A minibinder against a Rathayibacter VRR-NUC domain protein

The starting design is a 92-residue minibinder that lays two helices, a strand and nearby loops against a VRR-NUC domain-containing protein from an unclassified Rathayibacter. No binding measurements enter this account; every structure and outcome is computed.

Target sequence: MAAIQQVPNLTVAEYNLLRAKQTTEAGLQREVIARAELRRWMSYHTHDSRRSNPGYPDLHLVHPGAGLSLFLELKTHTGRVRPEQRTWIDALRATGHRAYLVRPLDLFEGTVDHLLDPRNAATWPGETA

Starting binder: MKLSLEMDKFAGGEGPAFSLSANLIYNLANAVELFDKEAAKELKEADKEFIKTSRVNEESEKKQLKKAIKIFEKHGGKVKEEKNKIKFEKEQ

A model of the two together, with the target as the first chain:
Amino acid sequence: MAAIQQVPNLTVAEYNLLRAKQTTEAGLQREVIARAELRRWMSYHTHDSRRSNPGYPDLHLVHPGAGLSLFLELKTHTGRVRPEQRTWIDALRATGHRAYLVRPLDLFEGTVDHLLDPRNAATWPGETA
Amino acid sequence: MKLSLEMDKFAGGEGPAFSLSANLIYNLANAVELFDKEAAKELKEADKEFIKTSRVNEESEKKQLKKAIKIFEKHGGKVKEEKNKIKFEKEQ
């Protein structure tokens, strides 16, 4: 019989924070893409950022059925936003596109799923600019 | 050892008002996996079905909550529901 190992009791908030700190950018990308595809988004992501213009967003999502497009810059829990990434996000927004910074807690706490539901587009937070 | 999860029944704040319940099944499944892999599997399948069939909004949030409670209790969990909070408890 295997020895019983003690695991600390965690609240959901504590558990989500622990998982956020351990979530790689690649892991975040895979889960975001999987959830987007379940909602019929098409996705494009850069396989080799060294061959792309500096700072261009990691992920472009297109929903043909709803006529929507979404650019996502993915960061780890503590990842810093580089100036060229900020510049691209700001430029995309200034030209009428939806561009967001996404961290693991945004996934765990439901913001990503709100963004990915094409039927909620009229209520997207902060998109009216 | 005891799983104890406390959540707001509705997300407060400036962002999506339904963020907690919109991902309740997903978050519960990830936490439960350490205690009961079969319960976690069932919760994960329910999450996939929710994604395919439901809007992320207040109405579907309530349906998701009811589904999560039913699955969790089926696997021996206890749920304590208060006015603004809900607690999911399970002993290993």
């Amino acid at each position: 019989m295997a020895a019983i190992q003690q695991v600390p009791n965690l609240t959901v908030a504590e558990y989500n924070l622990l998982r956020a700190k351990q979530t790689t950018e690649a892991g975040l990308q895979r889960e975001v893409i999987a959830r987007a595809e379940l909602r019929r988004w098409m996705s494009y992501h850069t396989h080799d950022s060294r061959r792309s213009n500096p700072g261009y967003p990691d992920l472009h999502l297109v929903h043909p059925g709803a006529g929507l497009s979404l650019f996502l810059e993915l960061k780890t829990h503590t990842g810093r936003v580089r100036p060229e990434q900020r510049t691209w996000i700001d430029a995309l927004r200034a030209t009428g596109h939806r561009a967001y910074l996404v961290r693991p807690l945004d996934l765990f706490e439901g913001t990503v799923d709100h963004l990915l539901d094409p039927r909620n587009a009229a209520t997207w937070p902060g998109e009216t600019a | 050892m005891k799983l104890s999860l406390e959540m707001d029944k509705f997300a407060g704040g400036e962002g999506p008002a339904f963020s907690l319940s919109a991902n309740l099944i997903y978050n519960l499944a990830n936490a439960v996996e350490l205690f009961d892999k079969e319960a976690a599997k069932e919760l994960k399948e329910a999450d996939k079905e929710f994604i395919k069939t439901s809007r992320v909004n207040e109405e579907s949030e309530k349906k998701q909550l009811k589904k999560a409670i039913k699955i969790f209790e089926k696997h021996g969990g206890k749920v304590k529901e208060e006015k603004n909070k809900i607690k999911f408890e399970k002993e290993q």

The binder's first strand rests L5 and M7 on target V12. Its first helix hydrogen bonds to the target's L107 and F108 backbone through N23 and N27, and its second lies along target R35, L38 and R39. The following loop meets the target from D113 to N120. Each step edits the running best, initially this design.

The L5M+S19N+K48E variant, set against the running best, is predicted to be a far weaker binder. Originally, binder L5 rests on target V12, loop residue S19 lies against target G110, and K48 grazes target L38. The variant has no reliable placement on the target, and the three edits cannot be separated.

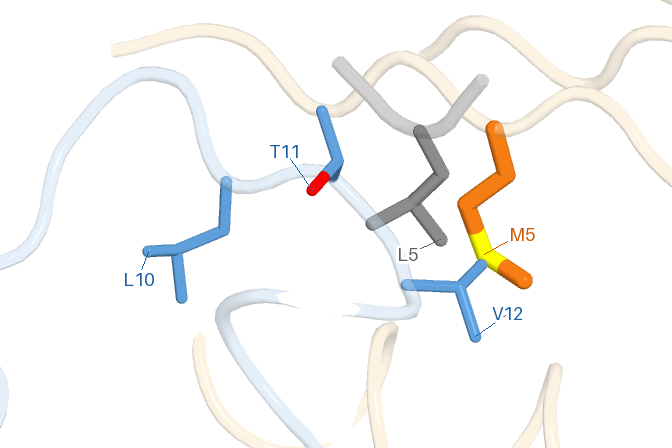
L5M near target L10, T11 and V12, with the old side chain gray, the new one orange and target residues blue. Each close-up shows one of several predicted models, with close polar atoms joined by dashes; the text goes by what most predictions agree on, which may be fewer bonds.

For K2R+D47S+K48E, the predicted effect is strongly unfavorable. Binder K2 has no steady partner, but D47, in the second helix, forms a salt bridge with target R35. Serine cannot supply that charge, which may be part of why no convincing pose emerges.

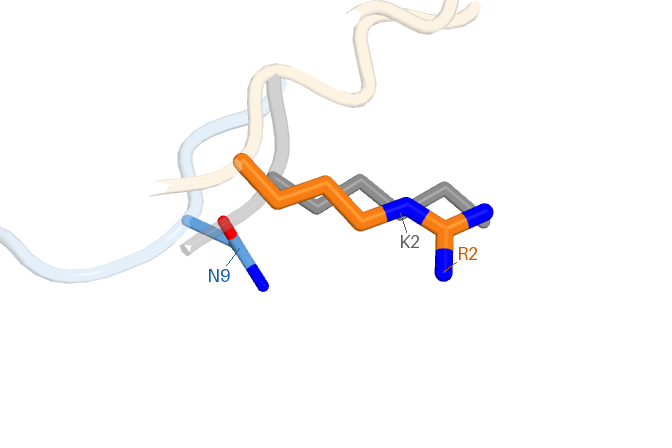
K2R near target N9, overlaid on the earlier pose.

Y26E produces much looser predicted binding. The tyrosine, in the binder's first helix, packs against target E31 and F108. Glutamate removes the aromatic surface and brings a negative charge toward E31, and either could explain why the complex becomes uncertain.

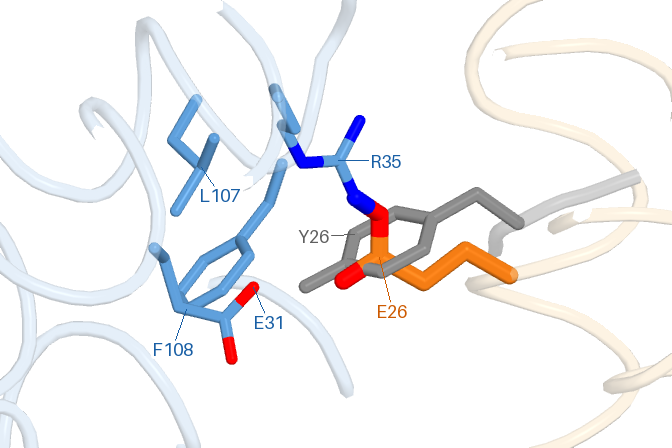
Y26E among target E31, R35, L107 and F108.

After I51Y, the predicted affinity is far lower. From the second helix, isoleucine nestles against target L38 and the arginines R35 and R39, whose stems offer nonpolar surface. Tyrosine may be too bulky here, though the variant yields no dependable pose to confirm it.

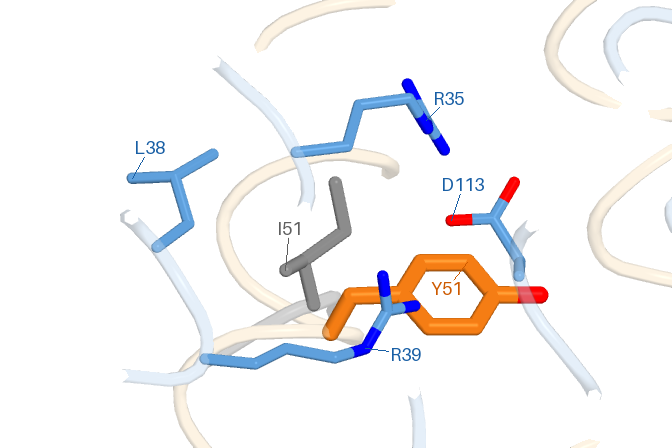
I51Y near target R35, L38 and R39, overlaid on the earlier pose.

I51S renders the binder less sticky in the prediction, again without a settled pose. Small, polar serine would leave the same patch poorly covered. Together, the two substitutions suggest that the site prefers a nonpolar side chain of moderate size.

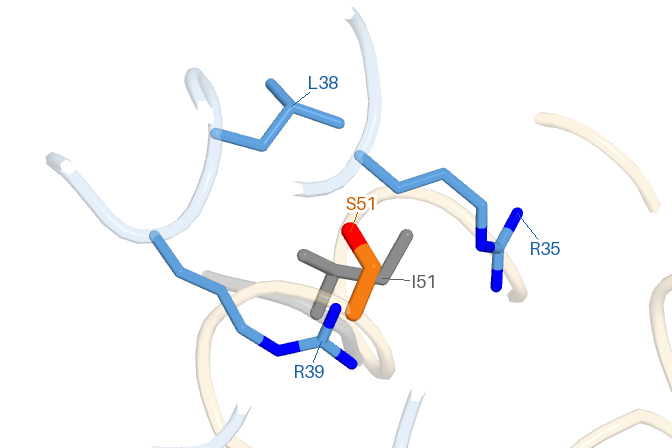
I51S near target R35, L38 and R39, overlaid on the earlier pose.

L5V+S19A+N27D is predicted to fall far short of the running best, and its placement is unresolved. Binder N27 hydrogen bonds to the backbone of target F108, and aspartate lacks the amide that can donate such a bond. The trimmed side chains facing target V12 and G110 may also contribute.

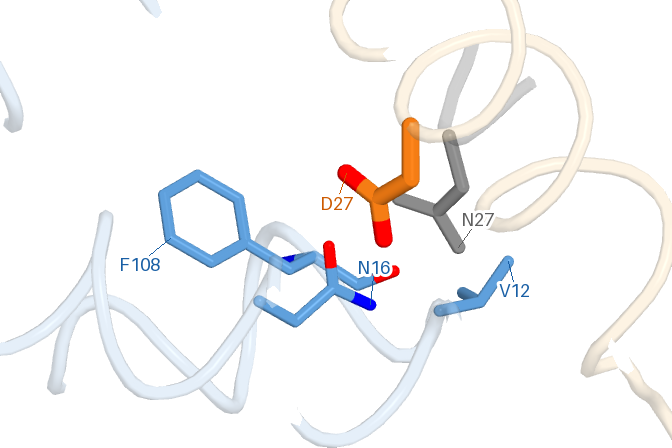
N27D near target V12, N16 and F108, overlaid on the earlier pose.

The L5K+K48D+V56L variant is a much weaker binder by prediction. It puts a charge where binder L5 met nonpolar target V12, reverses the charge at binder position 48, and enlarges the loop valine lying against target D113, H114 and D117. With no trustworthy pose, the cause stays open.

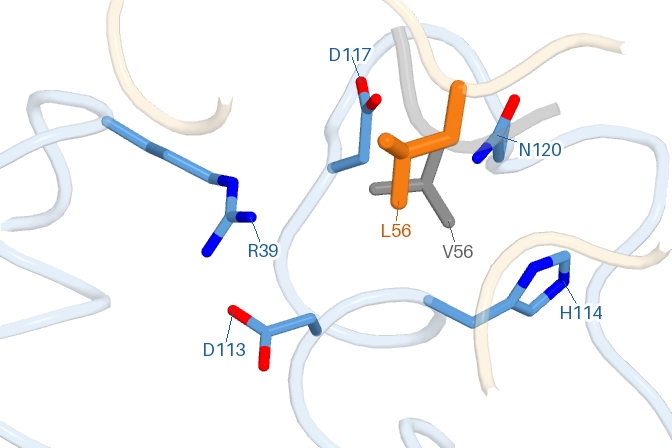
V56L near target D113, H114 and D117, overlaid on the earlier pose.

K48P is computed to be strongly unfavorable. The lysine only brushes target L38, so lost contact hardly explains why the binder no longer docks convincingly. More likely, proline distorts the second helix, which carries the binder's D47 and I51.

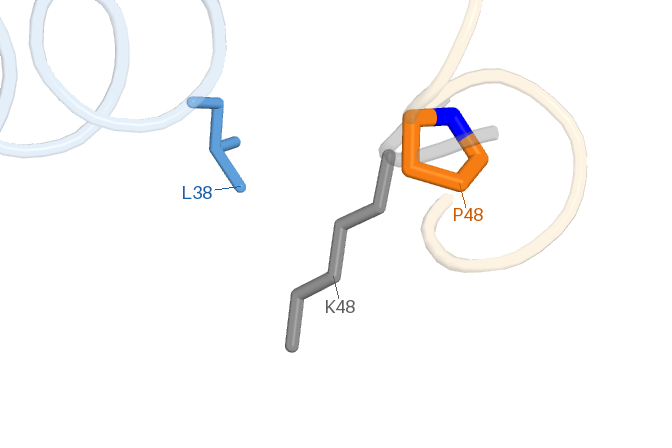
K48P near target L38, overlaid on the earlier pose.

D47S alone produces looser predicted binding and an uncertain pose. This isolates an edit previously made in company, and suggests that the salt bridge to target R35 helps seat the second helix.

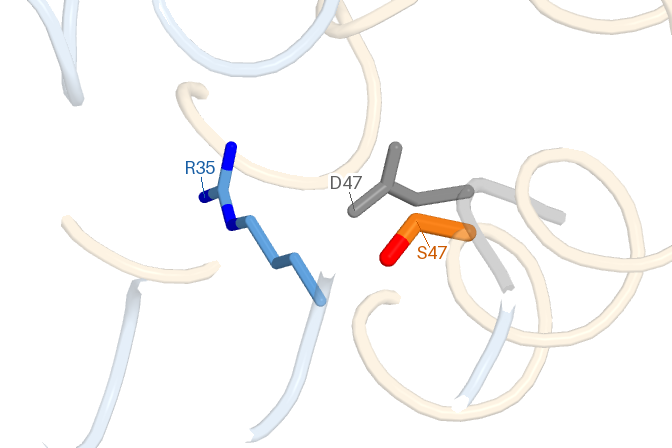
D47S beside target R35.

After L5F+Y26W+V56L, the expected affinity is lower. All three binder side chains grow while remaining largely nonpolar, facing target V12, F108 and H114 respectively. Crowding is plausible, but no clear pose shows where it would arise.

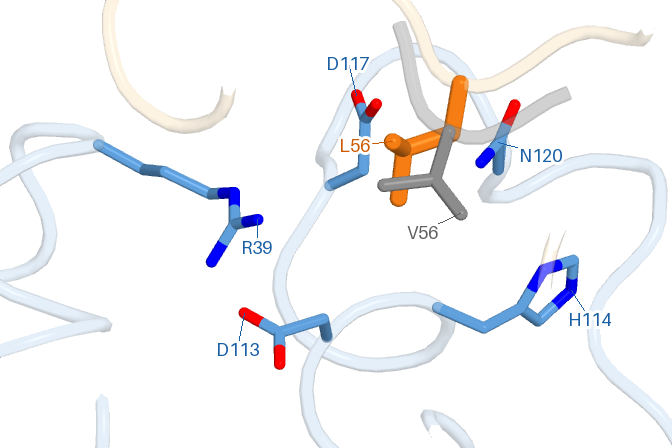
V56L near target D113, H114 and D117, overlaid on the earlier pose.

V56K leaves the binder about as sticky in the model, so the starting design remains the running best. Valine's packing on target D113, H114 and D117 and its backbone bond to D117 disappear, and lysine finds no lasting partner. The binder shifts: its A22 meets target D113 and its Y26 gains target R35 and L107, while its F18 and S19 leave target H114 and G110. The gains perhaps offset the losses.

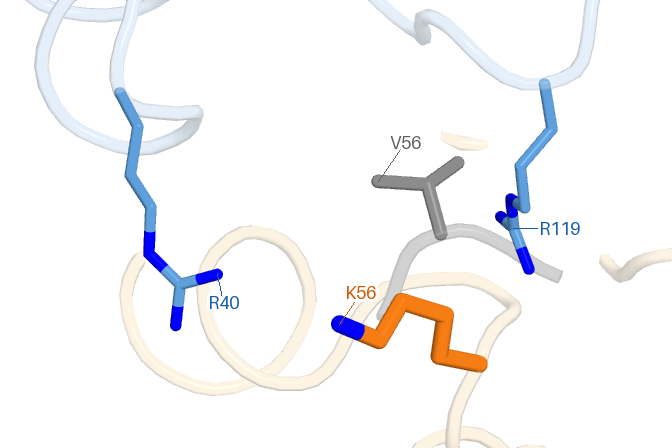
V56K near target R40 and R119, with the old binder overlaid on the new pose.

S4K+S19A+N30D is predicted to perform far below the running best. Binder S4 skims target L10, S19 lies by target G110, and N30, in the first helix, packs on target R19. Aspartate might seem a natural partner for that arginine, yet the combination has no credible pose, and the old contacts do not explain why.

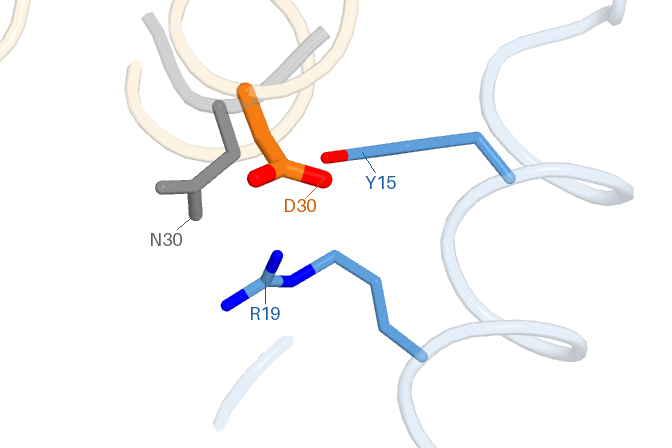
N30D near target Y15 and R19, overlaid on the earlier pose.

The N30M variant is a weaker predicted binder, with no well-defined placement. Methionine exchanges the amide beside target R19 for a flexible, nonpolar chain, hinting that greasy contact alone does not suit this spot.

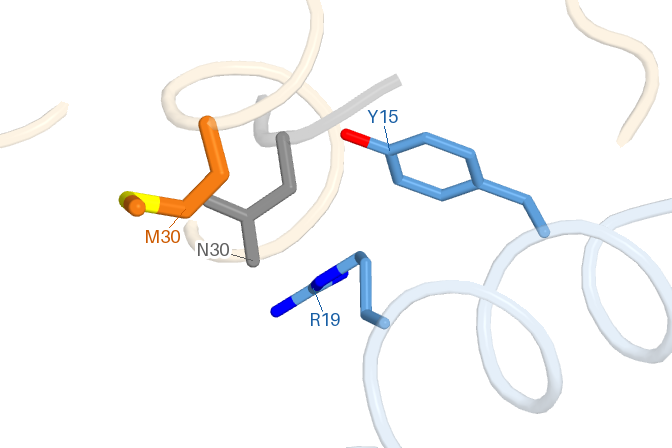
N30M near target Y15 and R19.

F18Y+N30H+R55P is predicted to be strongly favorable and becomes the running best. Binder H30 keeps the packing on target R19 and adds hydrogen bonds to it and to target Y15. In the loops, binder Y18 lies on target H114 as phenylalanine did, while S19 leaves target G110.

Binder P55 still packs on target R119. It gives up arginine's hydrogen bonds to the target's R119 backbone and N120, but also removes a positive charge close to R119. New bonds at position 30 and less repulsion at 55 are both plausible contributors, though this step cannot apportion the credit.

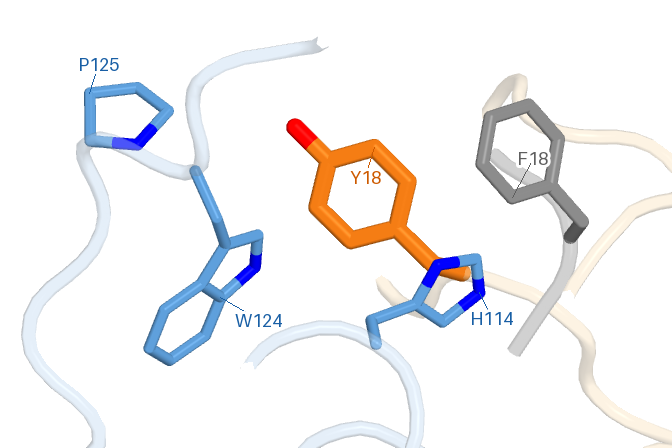
F18Y near target H114, W124 and P125.

L34N produces tighter predicted binding and is carried forward. Leucine, in the binder's first helix, has no steady contact, whereas asparagine hydrogen bonds to the backbone of target I4. The amide probably helps secure the target's N-terminal loop, whose backbone offers polar partners.

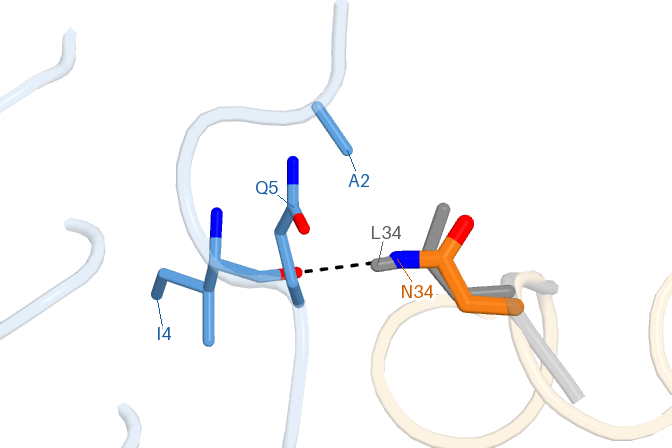
L34N near target A2, I4 and Q5.

After S4N+N34L+P55R, the predicted affinity is far lower. In the running best, binder S4 makes backbone hydrogen bonds with target V7, N9 and L10, whereas asparagine merely grazes L10. Binder L34 packs on target Q5 but loses the bond to I4. Binder R55 gains a salt bridge to target D117 and a bond to N120, yet again brings like charge near R119.

Binder L5 also loses its packing on target L10, and H30 its bond to target R19. The release of the target's N-terminal loop may matter, but no single edit can be blamed.

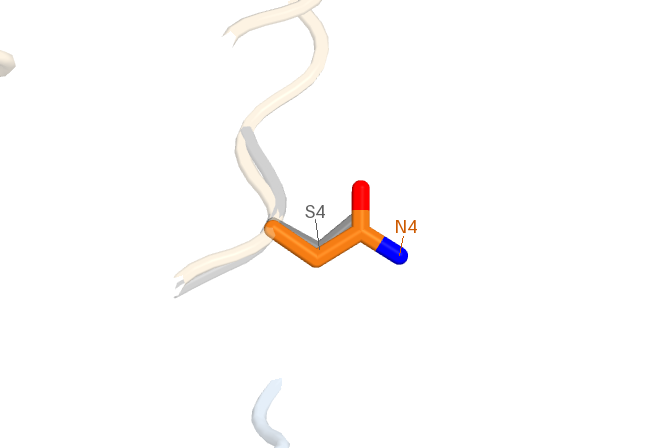
S4N, with the old binder overlaid on the new pose and no target residue close enough to draw.

N27K+F35L+I51R renders the binder far less sticky in the prediction, with no secure pose. Binder N27 had bonded to target R19 and the F108 backbone, F35 had only skirted target V7, and I51 had covered target R35, L38 and R39. Both new positive charges would face target arginines, making repulsion a likely contributor.

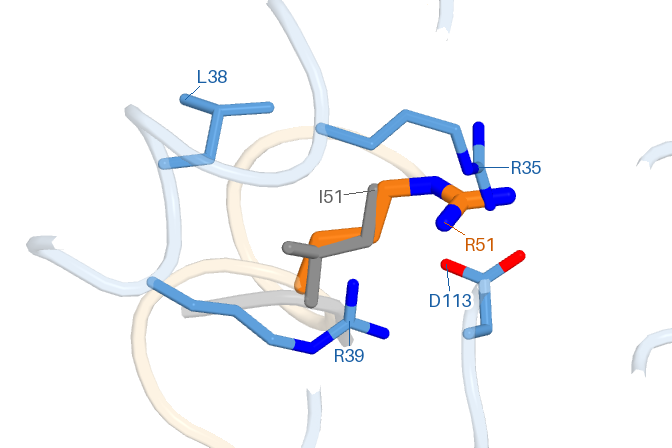
I51R near target R35, L38 and R39, overlaid on the earlier pose.

The best design overall carries F18Y+N30H+L34N+R55P. It is predicted to bind far better than the start, with a confidently modelled interface.

Final binder: MKLSLEMDKFAGGEGPAYSLSANLIYNLAHAVENFDKEAAKELKEADKEFIKTSPVNEESEKKQLKKAIKIFEKHGGKVKEEKNKIKFEKEQ

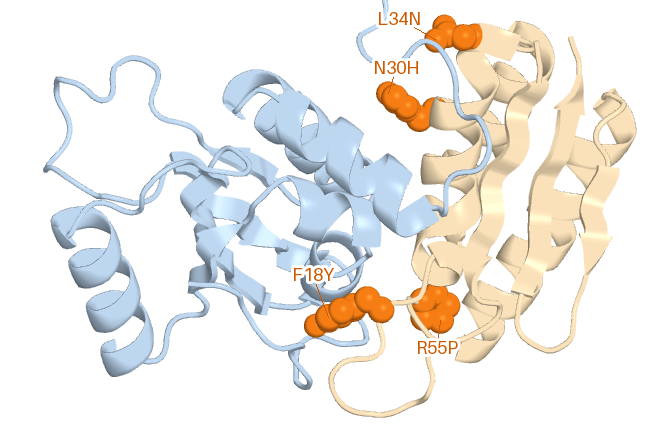
The final complex, with the target pale blue, the binder pale orange and side chains that differ from the start as orange spheres.

The predictions favor a binder that holds the target's N-terminal loop while seating both helices. In the final model, binder S4 and E6 pair through their backbones with the target between V7 and V12, nonpolar L5 and M7 cover target V12, and the N34 amide bonds to the backbone of target I4. The first helix offers amides at 23 and 27 to the target's L107 and F108 backbone, an aromatic ring at 26 to target F108, and a hydrogen-bonding histidine at 30 to target Y15 and R19, although histidine was never tested alone.

On the second helix, the predictions favor an acid at 47 for target R35 and a medium-sized nonpolar side chain at 51 for target R35, L38 and R39. Uncharged proline at 55 sits against target R119, while 56 tolerates lysine through a shift in pose. They disfavor glutamate at 26, methionine at 30, proline at 48 and a much larger or smaller residue at 51. Less certainly, since the evidence comes from combined edits, they disfavor positive charges facing the target's arginines.